# Tuning a helical minibinder against arsenate reductase

The surface to be covered on this arsenate reductase, from a Flavobacteriales bacterium, is built mainly from two helical stretches. They present hydrophobic side chains bordered by serine, threonine and lysine, which offer hydrogen bonds.

Target sequence: MHYEKSELTIIYNSKKSIDKKTLAIAQAISSNINRQDINEVRLSNTLFRLAVGKLNLKAKDIMDKSNPYYQENIKGRDPDIDSAYYMIMNNPALLKNPIALYKGKVVFCSTPSDVLKIC

Starting binder, 94 residues: MSEEEREDERIRRWMEEQIRRGRELRRDARDEPIDASISERVRAFRELDAVLRRRLGRSQEEADSALAEILEGGGVRALMLLRRELRRRLGLEQ

Computed backbone of the complex, before any changes:
Amino acid sequence: MHYEKSELTIIYNSKKSIDKKTLAIAQAISSNINRQDINEVRLSNTLFRLAVGKLNLKAKDIMDKSNPYYQENIKGRDPDIDSAYYMIMNNPALLKNPIALYKGKVVFCSTPSDVLKIC
Amino acid sequence: MSEEEREDERIRRWMEEQIRRGRELRRDARDEPIDASISERVRAFRELDAVLRRRLGRSQEEADSALAEILEGGGVRALMLLRRELRRRLGLEQ
Repeated sequence: MHYEKSELTIIYNSKKSIDKKTLAIAQAISSNINRQDINEVRLSNTLFRLAVGKLNLKAKDIMDKSNPYYQENIKGRDPDIDSAYYMIMNNPALLKNPIALYKGKVVFCSTPSDVLKIC
Repeated sequence: MSEEEREDERIRRWMEEQIRRGRELRRDARDEPIDASISERVRAFRELDAVLRRRLGRSQEEADSALAEILEGGGVRALMLLRRELRRRLGLEQ
């Protein structure tokens, strides 16, 4: 039996069909999955900072621009990474998901098959 | 209808049947080797995706949904079985 030593992390929303499809594809690709369902686990500051850093983005760019909170409170501003993390912890749906992380690469999955870009 | 169109229709019906089979697909694939690398698994996914999208005219959303359902039902073994079966049906078997 072959096990993948490197962990593939999927940050996803189990309430969204697109996110569950992304997880199904990820599980077929890797035998070593770290499932981070935003409805069940609190996203760690370490994982959040890794994602923002590897994507080389402003902190607000990891946020879902269609979220009403973003439109009312963030559009036109530039919160620092600590403020962005706090905002997401108080409103997990603000995070733009799914996000895949593998061997130091990070990918936004706009479609379920985008998870394949991590490889 | 051209011969190519008839072949596409046969592949489409076969693929739709695989999606419908769900848990039965897991049983059929239970002995399929799973020692494929991540790269090989990705290539298998992309081969099936290419058939659905380019040959059968499915949208990306439709293809992703179909493949995700197959994977939920049968996992990586089902993916690898279907790749092998697809290649046989297309005459690509080595």

Every structure here, and every gain, loss or tie in binding, is computed rather than measured.

Binder helix 3 lies across target I25, I29 and L116, while helix 4 runs from target T111 and S113 toward K21 and A28. Each mutant is made from, and compared with, the best design so far, called the template.

## D64->L

Binder D64, in helix 4, rests against target P112 and S113 and hydrogen-bonds to both the backbone and side chain of S113. With D64->L in place, the binder is predicted to fall far short of the template. No reliable bound arrangement emerges. Leucine is similar in size, but its side chain cannot accept hydrogen bonds, which likely explains the loss.

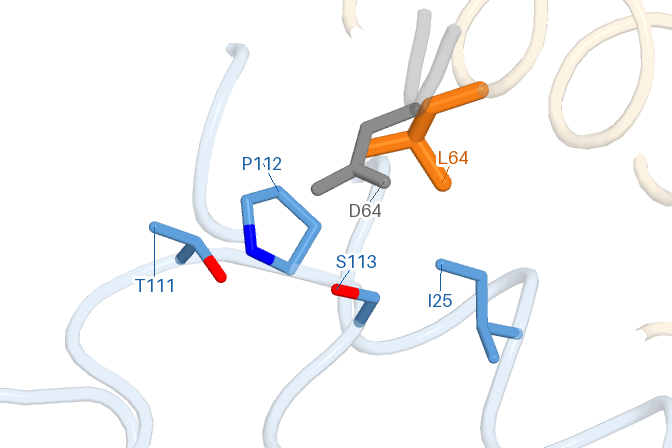
D64->L near target T111, P112 and S113, with the old side chain gray, the new one orange and target residues blue. Dashes in these pictures mark polar contacts in a single prediction; only those that persist from model to model count as bonds in the text.

## A68->K + E72->N

In helix 4, A68 touches target K21 and E72 touches target A24. Bearing both substitutions, the binder is expected to bind much less strongly. Its placement becomes uncertain. A lysine facing target K21 could bring crowding and charge repulsion, though the two mutations cannot be judged separately.

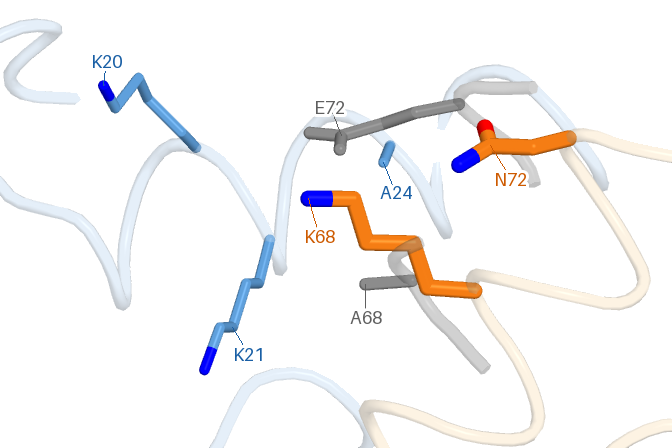
A68->K + E72->N beside target K20, K21 and A24.

## R46->K

R46, in helix 3, leans on target L116. Per the model, R46->K probably impairs recognition severely. Lysine still reaches L116, but binder R41 loses its hydrogen bond to the backbone of target A28. Positive charge alone seems insufficient to replace arginine.

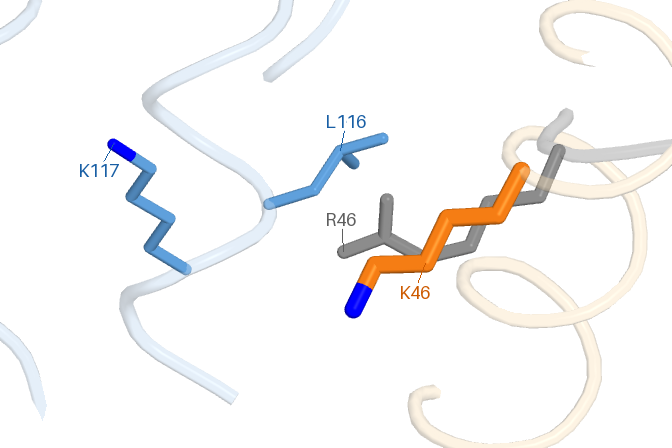
R46->K beside target L116 and K117.

## R46->D

This mutation reverses the charge of the same neighbor of target L116. Set against the template, the mutant's computed binding is far inferior. It finds no dependable docking position, perhaps because short, acidic aspartate makes a poor partner for leucine.

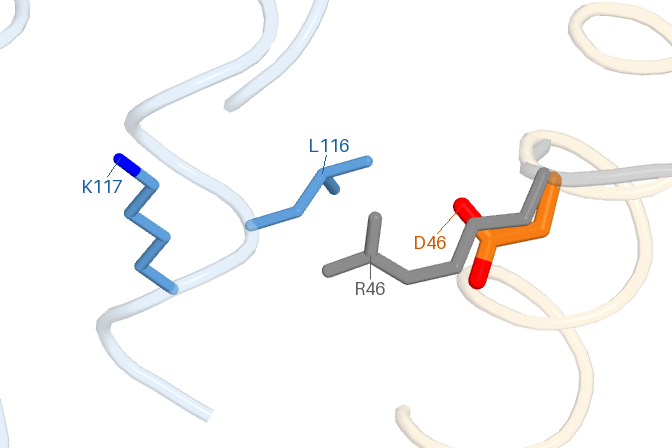
R46->D near target L116 and K117.

## V76->L

V76, in helix 5, contacts target A28. With V76->L in place, the modelled binder appears to underperform the template. Although larger, leucine only grazes A28, suggesting that valine's compact shape fits better.

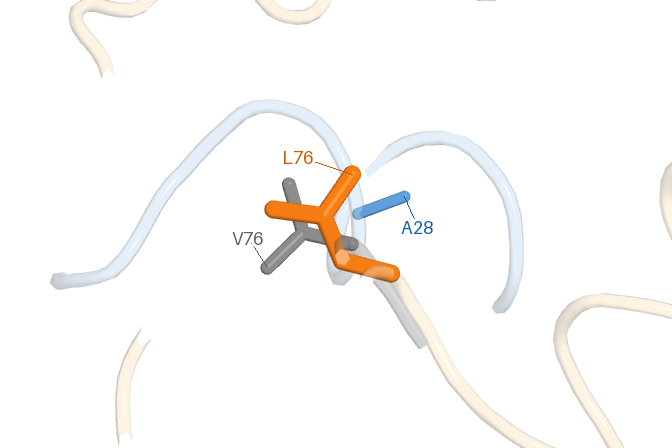
V76->L beside target A28.

## V42->D

V42, in helix 3, sits among target I29, L116 and C119. Bearing V42->D, the binder is predicted to bind far more weakly. No trustworthy complex results, plausibly because burying a carboxylate among nonpolar groups strips away its water without compensation.

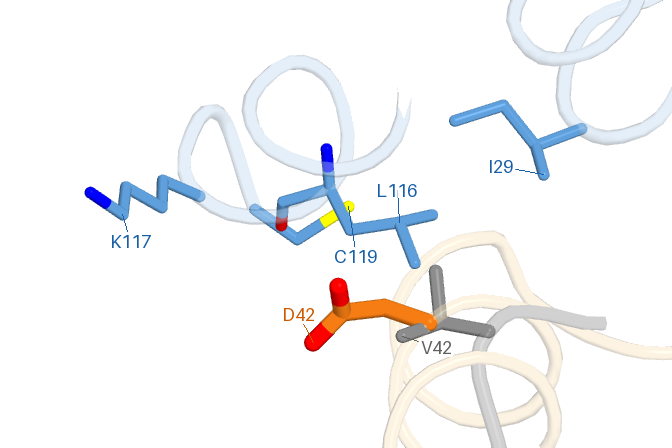
V42->D among target I29, L116, K117 and C119.

## D64->Y + E72->L

Binder D64 hydrogen-bonds to target S113, while E72 meets target A24. Per the model, replacing them with tyrosine and leucine probably damages recognition greatly. The binding geometry is unresolved. Losing the aspartate could suffice, as D64->L suggests, but E72->L may contribute.

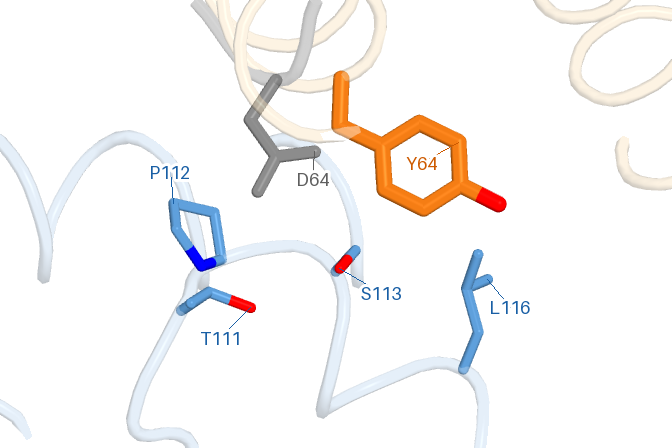
D64->Y near target T111, P112, S113 and L116.

## R10->I

R10, in helix 1, has no lasting contact with the target. Compared with the template, the R10->I mutant shows superior predicted binding. Isoleucine also stays off the interface. Elsewhere, binder A68 gains contact with target I25, while R41 and V42 lose target I29, and V42 loses target C119. These changes do not readily explain the gain. R10->I is carried forward in the new template.

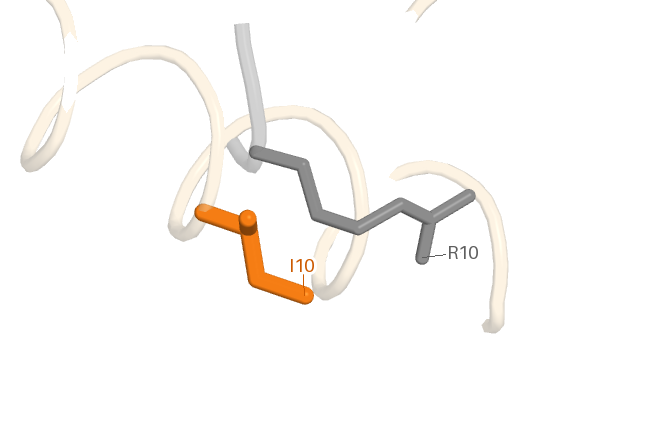
R10->I, with no target residue near enough to draw.

## I19->V + I38->A

I19, in helix 1, makes no stable target contact, and I38, in helix 3, now only brushes target I29, Y102 and C119. With both mutations in place, the binder is predicted to outbind the template.

V19 remains off the interface, and A38 lightly touches target A28 and I29. Binder R41 gains contact with target Y3 and a hydrogen bond to the I29 backbone, while D64 picks up the bond to the target S113 backbone also seen at the start. Smaller side chains may let helix 3 settle more favorably, though neither mutation can be credited alone. Both join the template.

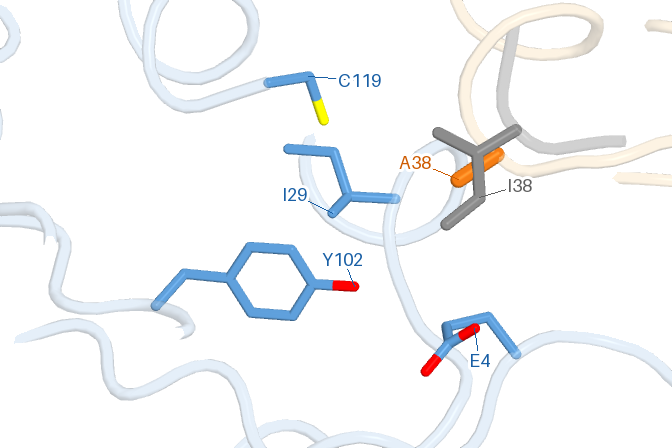
I38->A near target E4, I29, Y102 and C119.

## E7->P + D49->S

Neither E7, in helix 1, nor D49, in helix 3, touches the target consistently. Bearing these substitutions, the binder is expected to bind less strongly. Both positions remain out of contact. Among scattered changes, binder Q60 trades its hydrogen bond from target T111 to S113, R46 bonds to the target L116 backbone, and V76 loses target Y3. Proline may disturb helix 1, but the cause is unclear.

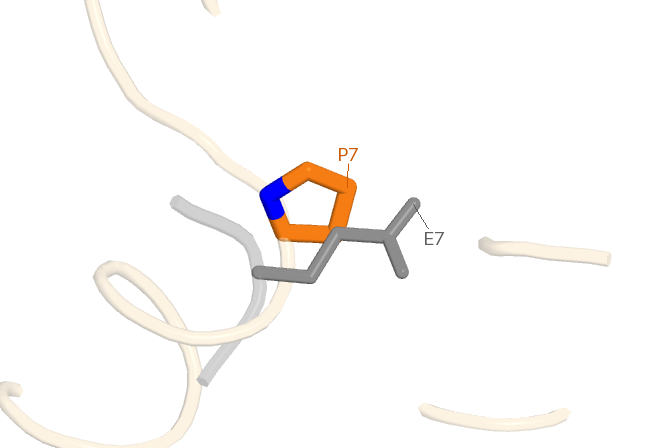
E7->P, with no target residue close enough to show.

## D31->A + R46->F

Loop residue D31 has no steady partner on the target, and R46 now just skims target L116 and K117. Per the model, this pair of mutations probably weakens recognition sharply. A31 stays out of contact and F46 settles against L116, but binder V42 loses L116 and V76 loses target Y3. The ring may compete with V42 for the same leucine.

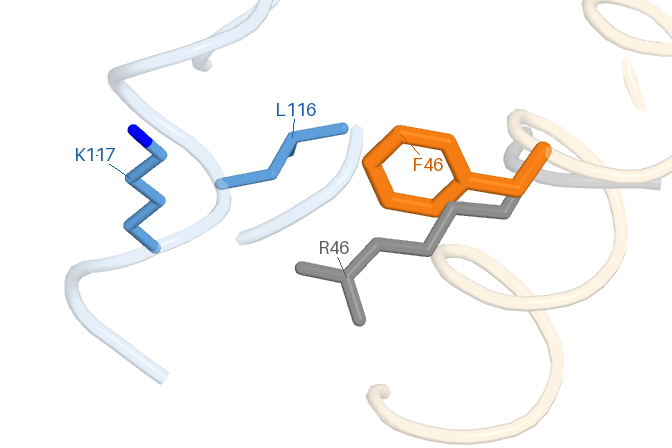
R46->F beside target L116 and K117.

## E16->D + R46->F

The same replacement of R46, at the edge of target L116 and K117, now accompanies a mutation at E16, a helix 1 residue off the interface. Set against the template, the mutant's computed binding is inferior. D16 makes no lasting contact, F46 again meets L116, and binder D64 loses its bond to the target S113 backbone. The added hydrophobic contact apparently fails to offset that loss.

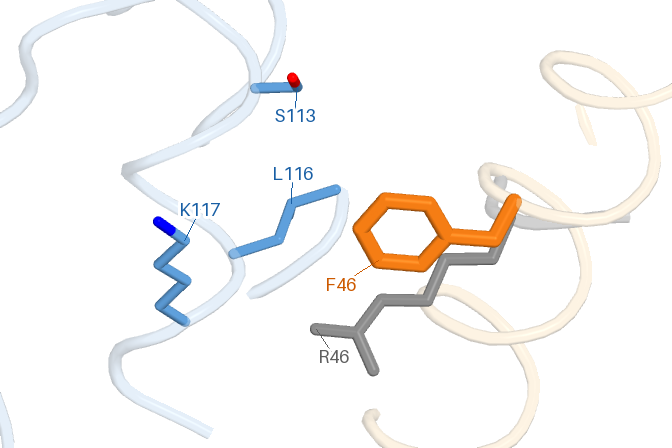
R46->F near target S113, L116 and K117.

## E3->R + R46->F

Binder E3, in helix 1, has no regular target contact, while R46 lightly meets target L116 and K117. With both mutated, the binder is predicted to trail the template by a wide margin. It shifts on the target, neither new residue holds a contact, and R41 and V76 both lose target Y3. The repositioning may account for the drop.

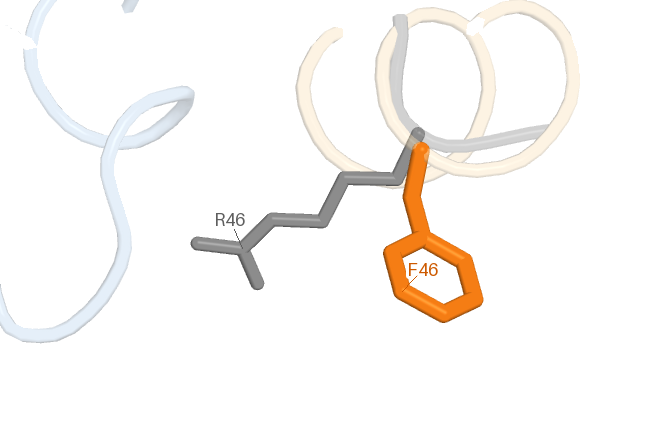
R46->F, with the old binder laid onto the new pose and no target residue near enough to draw.

## D64->R + E72->Q

Binder D64 hydrogen-bonds to target S113, and E72 grazes target A24 and Q27. Bearing arginine and glutamine instead, the binder is expected to bind far less strongly. It cannot be placed with confidence. Arginine is a bulky hydrogen-bond donor, and the S113 backbone probably needs a small acceptor, a reading that also fits the leucine and tyrosine mutants.

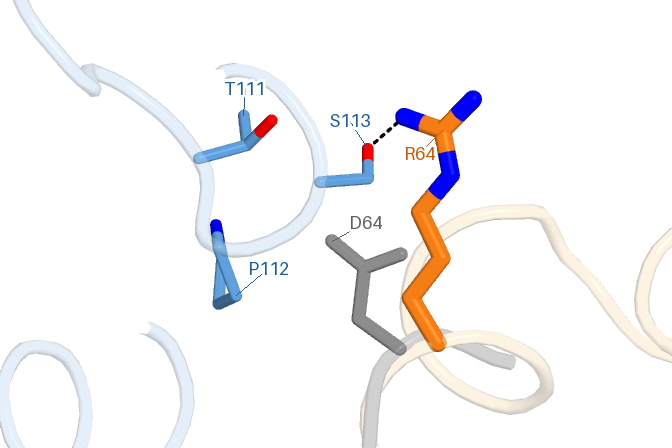
D64->R near target T111, P112 and S113.

## F45->I

F45, in helix 3, spans target I25, S113 and L116. Per the model, F45->I probably impairs recognition severely. Isoleucine keeps only L116, and the binder shifts. Some contacts form elsewhere, but R41 loses target Y3 and its bond to I29, and V42 loses L116. The aromatic ring's reach seems necessary to bridge the two target helices.

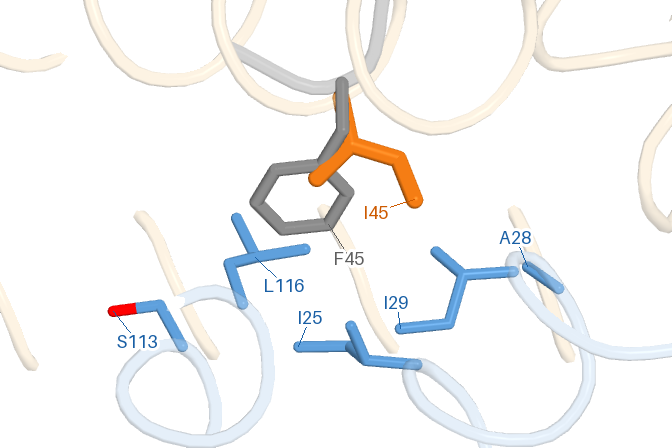
F45->I among target I25, A28, I29, S113 and L116.

## D35->L + L71->Q

Loop residue D35 brushes target M1. L71, in helix 4, lies against target A24 and I25, and its backbone hydrogen-bonds to target Q27. Compared with the template, this mutant's predicted binding is far inferior. No convincing complex forms. Polar glutamine on a hydrophobic patch is a plausible cause, although D35->L may share the blame.

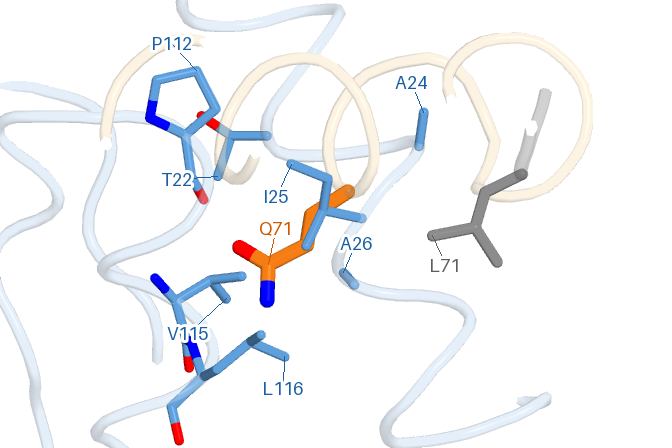
L71->Q near target A24, I25, P112 and L116, with the mutant laid onto the earlier design's pose.

## R46->F

Here R46, in loose contact with target L116 and K117, is mutated alone. With R46->F in place, the modelled binder appears to underperform the template badly. Its bound position is uncertain, so contacts offer no explanation. Phenylalanine is thus unfavorable by itself, and since lysine and aspartate also lose, arginine's particular reach and guanidinium group may matter.

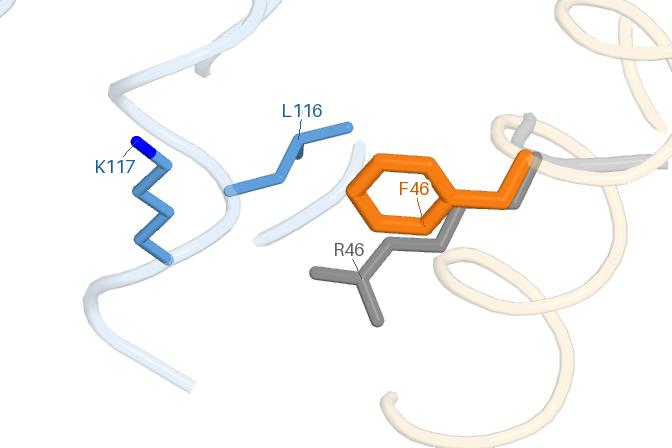
R46->F near target L116 and K117, with the mutant laid onto the earlier design's pose.

## The resulting design

The best design carries R10->I + I19->V + I38->A. Its complex is confidently modelled, and its predicted binding is far better than that of the starting binder.

Final sequence: MSEEEREDEIIRRWMEEQVRRGRELRRDARDEPIDASASERVRAFRELDAVLRRRLGRSQEEADSALAEILEGGGVRALMLLRRELRRRLGLEQ

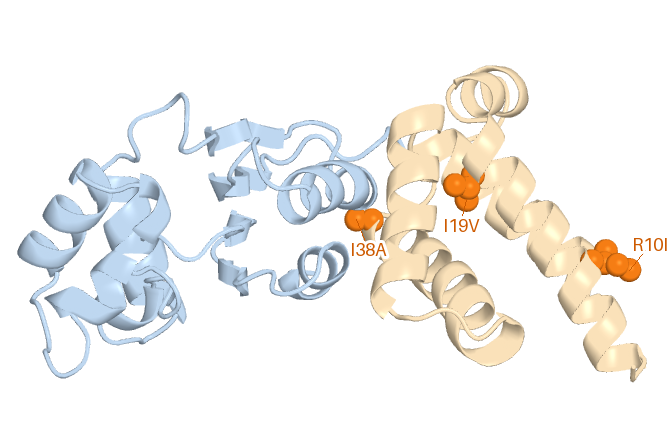
The whole final complex, with the target pale blue, the binder pale orange and the side chains from R10->I + I19->V + I38->A as orange spheres.

## What this target wants from a binder

The predictions favor a hydrophobic center: aromatic F45 bridging target I25 and L116, V42 against target L116 and C119, and L71 over target A24 and I25. Around it, they favor a small hydrogen-bond acceptor, D64, facing target S113. The final model also has binder R41 bonding to the backbone of target A28 and I29, Q60 to target T111, and S65 to target K21, though no mutant tests these positions.

Arginine is preferred at binder position 46 despite its light contact, valine at 76, and probably a small residue at 68. The predicted gains come from outside the center, through isoleucine at 10 and the pairing of valine at 19 with alanine at 38. The changes to avoid are an acidic residue at 42, a smaller aliphatic residue at 45, loss of the carboxylate at 64, and, less certainly, lysine at 68 or a polar side chain at 71.